The target is a BolA family transcriptional regulator from Alphaproteobacteria, possibly a single domain of the full protein.

Target sequence: MEKSRLIEEKIRNVLAPVWLDVINESHLHKGHRGDDGSGESHFKLIVVSSAFEGLGRIQRHKLVHKVIDSTSMNIHALSIEAYSPEEKPSK

Starting nanobody, numbered sequentially along the chain: DVQLQESGGGLVQAGGSLRLSCAASGSVDDLLVMGWWRQAPGKEREFVARINLVRFTNLADSVKGRFTISIDSAENTLALQMNRLKPEDTAVYYCFAFDDSDYWGQGTQVTVSS

The two are predicted to dock like this:
Amino acid sequence: MEKSRLIEEKIRNVLAPVWLDVINESHLHKGHRGDDGSGESHFKLIVVSSAFEGLGRIQRHKLVHKVIDSTSMNIHALSIEAYSPEEKPSK
Amino acid sequence: DVQLQESGGGLVQAGGSLRLSCAASGSVDDLLVMGWWRQAPGKEREFVARINLVRFTNLADSVKGRFTISIDSAENTLALQMNRLKPEDTAVYYCFAFDDSDYWGQGTQVTVSS
Repeated sequence: MEKSRLIEEKIRNVLAPVWLDVINESHLHKGHRGDDGSGESHFKLIVVSSAFEGLGRIQRHKLVHKVIDSTSMNIHALSIEAYSPEEKPSK
Repeated sequence: DVQLQESGGGLVQAGGSLRLSCAASGSVDDLLVMGWWRQAPGKEREFVARINLVRFTNLADSVKGRFTISIDSAENTLALQMNRLKPEDTAVYYCFAFDDSDYWGQGTQVTVSS
């Protein structure tokens, strides 16, 4: 199972997002620090969920990192954009 | 390890009300997300209601104005008040919670007859 699909499953189960984009950015870091050669070391998440309502940016990032434990999944970098549905998501 | 047990399901006529309860073995104050999901036969499990770590509540559009979610910290329970029930609300309702792991109850059947 690809890490992107596992990330997607975990996010959907906990946050029930109205929009979710899981972007594998590992190719942008090929041969650089943190590249383990797996092709699944760097990810960007765009998550739109009502679970973020009332939460500040730091709380949202903490919640997503609780859902996606990058250390246990051997993910070197996880970039997060977290929006509530009332906010204007980039996609 | 948190154990969740639902109760309060049953058979009710359309327009009626039910109150579901979910007892948690650990403190509800330690959970980051709690909620209810439902699954009708032949359908995917769908989100119903959630309460987040700052106690902001959210409901699916299909149940807004009819359902209310709440936490009773003294009783250590999560509740779903369901009013003006419709046959379309017929499903198995699952209590859900999250801290660092996902916890699901066994489900309770709600059947709404016309």

Every structure here is a prediction, and each verdict on binding comes from assessing those modelled interfaces, with nothing measured.

We begin with D99Y+D100Q, in the nanobody's CDR3, and the pair is predicted to be deleterious. In the starting design, Asp100 lies against the target's Lys66, a helix residue, and forms a salt bridge with it, while Asp99 only grazes the same lysine. The variant removes both negative charges and adds a bulky aromatic ring. It yields no reliable model of the complex, so we cannot say where the new side chains go or which mutation is responsible. We keep the starting design.

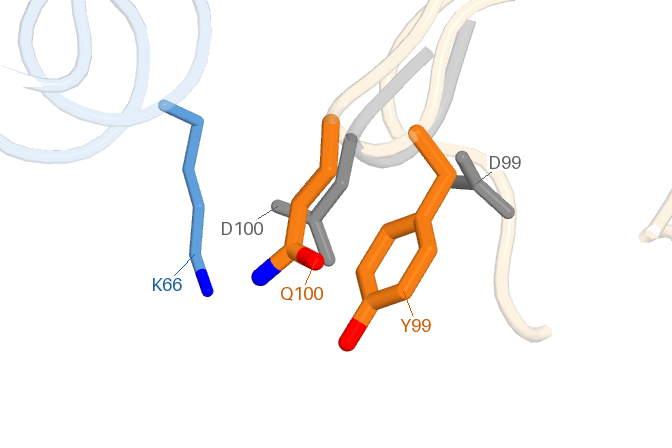
D99Y+D100Q near the target's Lys66, with old side chains in gray, new ones in orange and target residues in blue. Here and below, any dashes link polar atoms that lie close in one sampled model; only those that persist from model to model count as bonds in the text.

Now take N58G, in CDR2. This mutation is expected to help. The binder's Asn58 rests against the target's Ser50 and hydrogen bonds to Glu53, whereas glycine keeps only a faint contact with Ser50. Meanwhile, the binder's Asn52 gains a packing contact with the target's Ala51. One reading is that removing the side chain lets CDR2 settle more comfortably against the target. A hydrogen bond at an exposed edge competes with water, so giving it up may cost little. N58G is carried forward, and this variant becomes the best design so far.

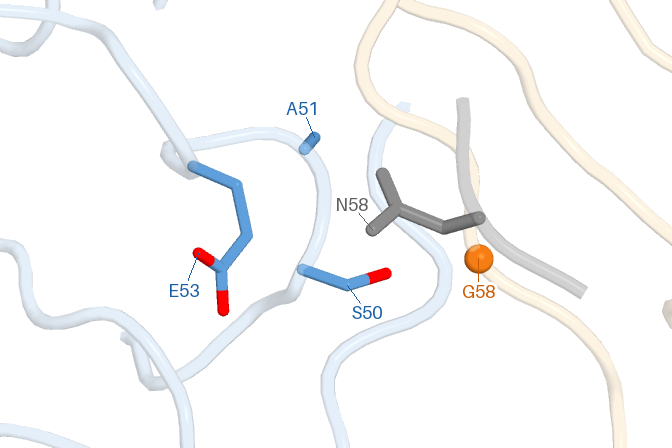
N58G, shown with the target's Ser50, Ala51 and Glu53.

Nearby in CDR2, F56V is predicted to be neutral. The binder's Phe56 lies across Glu53 and Gly54 in a target loop, and the smaller valine holds on to Glu53 but no longer reaches Gly54. The extra reach of the ring apparently adds little, as we might expect on a polar surface. With nothing gained, Phe56 stays.

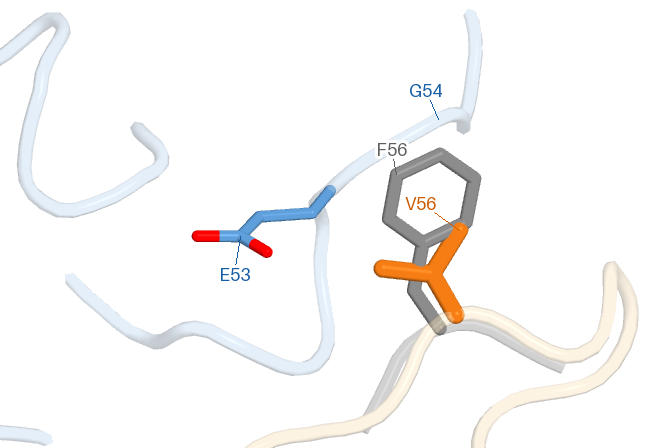
F56V beside the target's Glu53 and Gly54.

For N52R+L53W, also in CDR2, the predicted effect is strongly negative. In the best design so far, Asn52 hydrogen bonds to the backbone of the target's Ala51 and Glu53 and also sits against Ala51. Its neighbor Leu53 makes a hydrophobic contact with the target's Leu55. With both replaced, the complex cannot be modelled with confidence. Backbone hydrogen bonds demand a precise distance and angle, which a long arginine is unlikely to reproduce, and tryptophan needs much more room than leucine. Either could be the problem, and we take neither forward.

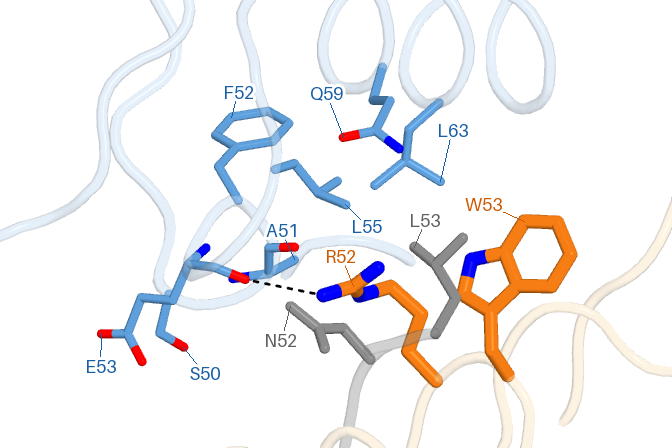
N52R+L53W, with the target's Ser50 to Glu53, Leu55, Gln59 and Leu63.

Back in CDR3, D100L is expected to hurt. The salt bridge from the binder's Asp100 to the target's Lys66 gives way to a nonpolar contact between leucine and that lysine. The binder's Phe98, which touches the target's Leu63 in the best design so far, also loses that contact. We therefore cannot simply blame the missing charge, since a larger, greasy side chain here may disturb how the neighboring ring sits. Asp100 is retained.

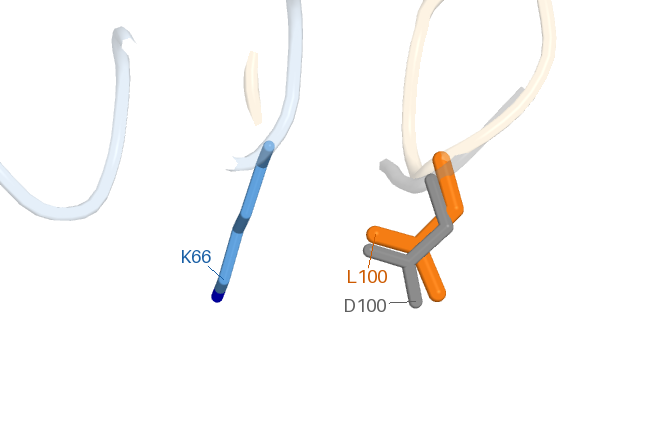
D100L next to the target's Lys66.

G58R is predicted to be strongly deleterious. The binder's Gly58 only brushes the target's Ser50, and with arginine in its place there is no dependable bound structure to inspect. We can still compare the residues tried at this position: glycine fares best, asparagine less well and arginine much worse. That order suggests limited room here, although arginine's charge or the loss of glycine's backbone flexibility could also matter. We stay with Gly58.

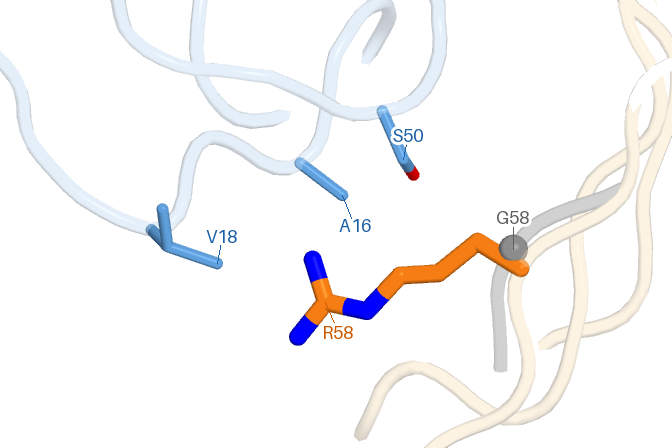
G58R, drawn with the target's Ala16, Val18 and Ser50.

With F98V, in CDR3, the predicted effect is large and negative. The binder's Phe98 touches the target's Val14 on one helical segment and Leu63, Lys66 and Val67 on another. Those aliphatic side chains, together with the hydrocarbon stem of the lysine, make a good seat for an aromatic ring. The valine variant has no trustworthy placement on the target. Valine is hydrophobic too, so the likely problem is that it is too short to span this patch. The same substitution makes no difference at binder position 56, which shows how much the surroundings matter. Phe98 remains.

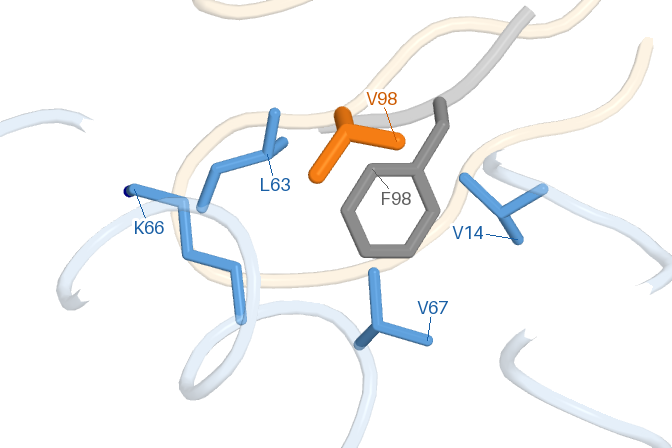
F98V among the target's Val14, Leu63, Lys66 and Val67.

Moving to CDR1, L32I is expected to hurt. The binder's Leu32 leans on the target's Leu63 and Lys66, next to Phe98. Isoleucine keeps the lysine contact but loses Leu63. The two residues have the same atoms, but isoleucine branches closer to the backbone, and that shape seems less able to reach the hydrophobic partner. We keep leucine.

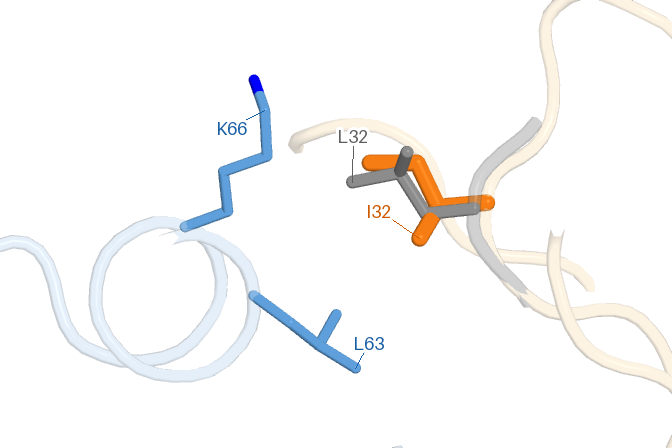
L32I facing the target's Leu63 and Lys66.

One residue along, V33L is predicted to be beneficial. The binder's Val33 makes only marginal contact with the target's Val14 and Leu63. Leucine, longer by one carbon, fits against the target's Ala51, while the binder's Asn52 gives up its own packing against that alanine. The inference is that leucine fills the space beside this small nonpolar residue better than valine can. V33L joins N58G in the best design so far.

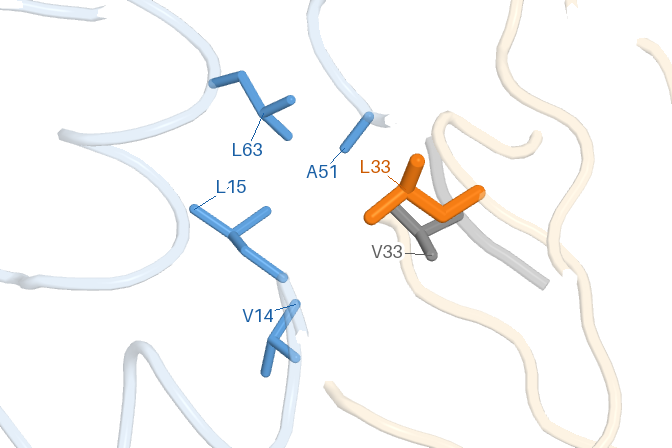
V33L, with the target's Val14, Leu15, Ala51 and Leu63.

For D100S+D102A, both in CDR3, the predicted effect is positive. The binder's Asp100 has its salt bridge to the target's Lys66, and serine just skims that lysine. Asp102 has a fleeting contact with the target's Lys10, and alanine has no consistent partner on the target. These contacts do not explain the gain, and we cannot assign it to either mutation. We do learn that the salt bridge is dispensable in this combination, which makes its loss an incomplete explanation for D100L. Both mutations are carried forward into the new best design so far.

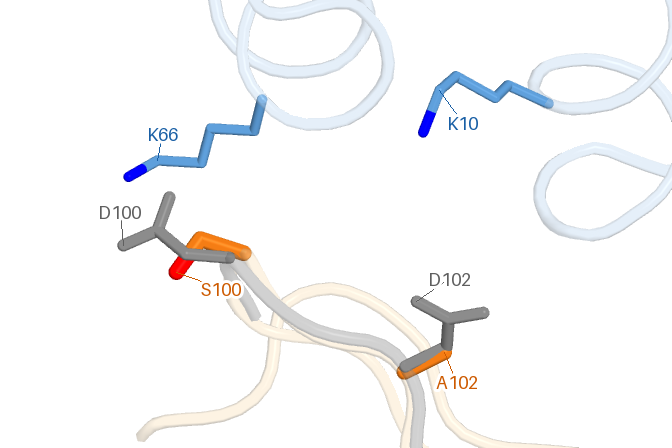
D100S+D102A, shown with the target's Lys10 and Lys66.

Staying in CDR3, F96R+S100R is expected to hurt badly. The binder's Phe96 covers the target's Val14, and Ser100 sits at the fringe of Lys66. With arginine at both positions, the prediction settles on no convincing complex. One arginine would replace a hydrophobic contact with a charged group, and the other would bring positive charge close to a lysine. Both are plausible liabilities, but this variant does not separate them. It is set aside.

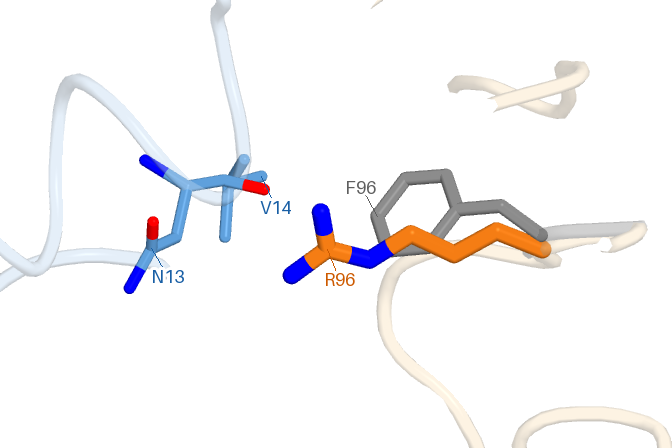
F96R near the target's Asn13 and Val14, with the variant laid onto the earlier design's pose.

The pair L33A+F98V, spanning CDR1 and CDR3, is predicted to be highly deleterious. It shortens the binder's Leu33, which contacts the target's Ala51, and Phe98, which spans the target's Val14, Leu63, Lys66 and Val67. No credible bound arrangement emerges. Because F98V alone already carries a large predicted penalty, this result tells us little about the alanine. The best design so far is unchanged.

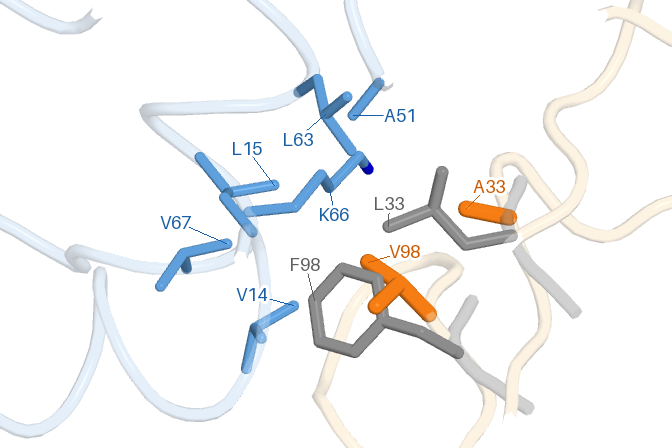
L33A+F98V, with the target's Val14, Leu15, Ala51, Leu63, Lys66 and Val67.

With L53P, in CDR2, the predicted effect is negligible. Proline touches the target's Leu55, just as the binder's Leu53 does. There is a small exchange nearby, as the binder's Asn52 regains its packing against the target's Ala51 and Leu33 loses it. The loop appears to tolerate proline's restricted backbone, and a compact nonpolar ring seems sufficient for this contact. Since it offers no advantage, Leu53 stays.

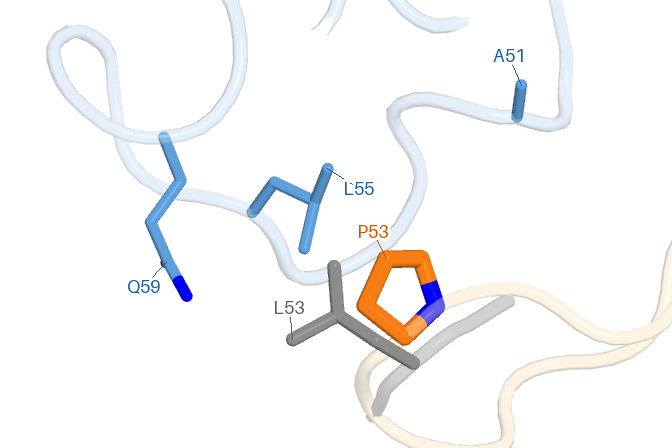
L53P beside the target's Ala51, Leu55 and Gln59.

In CDR1, L32M is predicted to be neutral. Methionine preserves the contacts that the binder's Leu32 makes with the target's Leu63 and Lys66. Compare isoleucine, which loses Leu63 and fares worse. Leucine and methionine are both unbranched at the beta carbon, which may let them extend to the target helix in a similar way. We continue with Leu32.

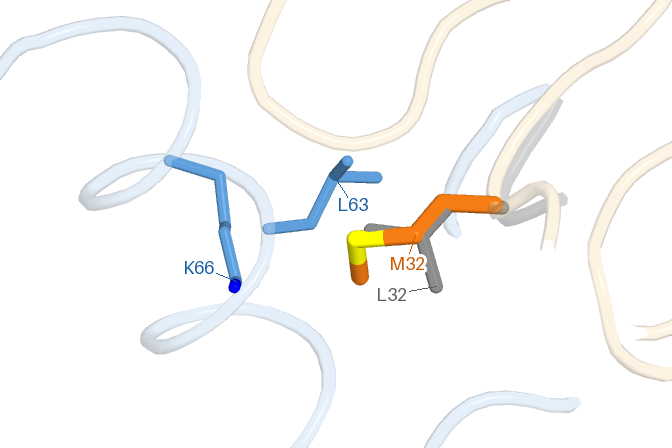
L32M against the target's Leu63 and Lys66.

L33A on its own has a strongly negative predicted effect. The binder's Leu33 reaches the target's Ala51, and with only a methyl group left at this position, the binding mode becomes uncertain. So this mutation is damaging in the predictions even with Phe98 intact. Leucine outperforms valine here and alanine falls far behind, which suggests that hydrophobic volume is needed, either to fill the interface or to support the binder's own loops. Leu33 is kept.

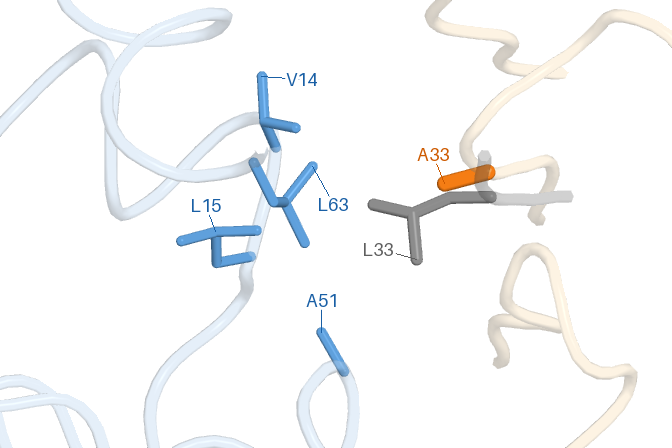
L33A, drawn with the target's Val14, Leu15, Ala51 and Leu63.

D99F, in CDR3, is expected to hurt. The binder's Asp99 hardly meets the target's Lys66, and phenylalanine does no more, so the contacts offer no explanation. The ring may be left exposed or may alter the loop's shape, and losing a negative charge near the lysine could contribute. The earlier variant containing D99Y also fares worse, though it carries a second mutation. Asp99 stays.

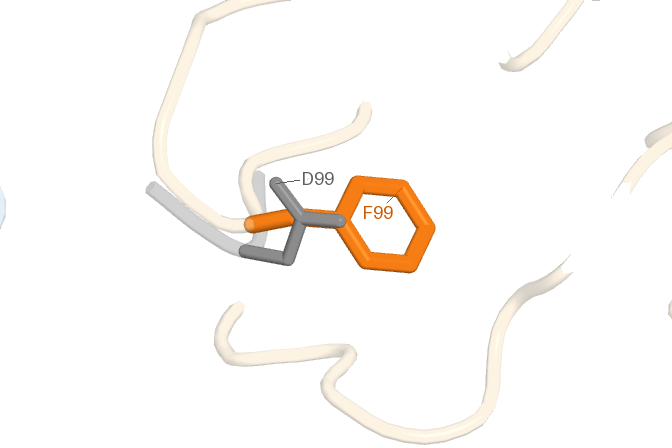
D99F, with no target residue close enough to be drawn.

The best design overall carries V33L+N58G+D100S+D102A. It is predicted to bind far better than the starting nanobody, and its interface is modelled with confidence.

Final sequence: DVQLQESGGGLVQAGGSLRLSCAASGSVDDLLLMGWWRQAPGKEREFVARINLVRFTGLADSVKGRFTISIDSAENTLALQMNRLKPEDTAVYYCFAFDSSAYWGQGTQVTVSS

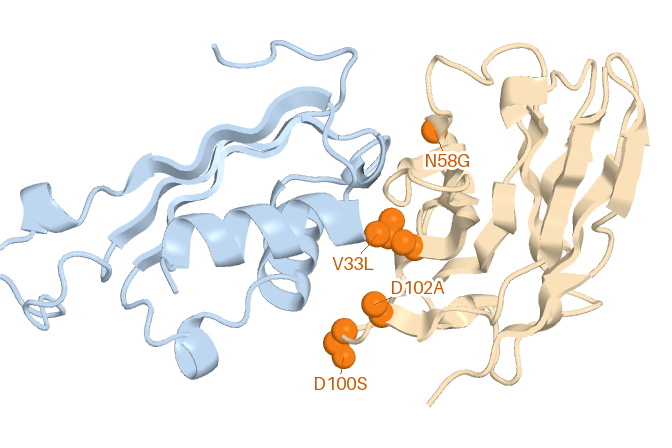
The final complex, with the target in pale blue, the binder in pale orange and the side chains that differ from the start as orange spheres.

So what does this target want from a binder? The predictions favor well-fitted hydrophobic side chains on its helical surface. That means a large ring at binder position 98 across the target's Val14, Leu63, Lys66 and Val67, leucine at 33 beside Ala51, and leucine or methionine at 32 against Leu63 and Lys66. The binder's Phe96 adds cover over the target's Val14, although it is never changed alone.

In the modelled complex, the polar anchors are in the binder's CDR2. Arg50 hydrogen bonds to the target's Ser50 and the backbone of Leu15, and Asn52 to the backbone of Ala51 and Glu53. The framework residues Trp37 and Phe47 meet the target's Ala16, with Trp37 also touching Asn13, and the binder's Val54 lies against the target's Gly54 and Leu55. None of these is tested individually, so the case for keeping them rests mainly on the structure.

Around the edges, the predictions favor glycine at binder position 58 and serine at 100 together with alanine at 102, with no need for a salt bridge to the target's Lys66. They allow proline at 53 and valine at 56. They disfavor shrinking the binder's side chains at 33 or 98, and placing isoleucine at 32, arginine at 58, phenylalanine at 99 or leucine at 100. They also argue against the pairs D99Y+D100Q, N52R+L53W and F96R+S100R, each of which adds bulk or positive charge next to the target.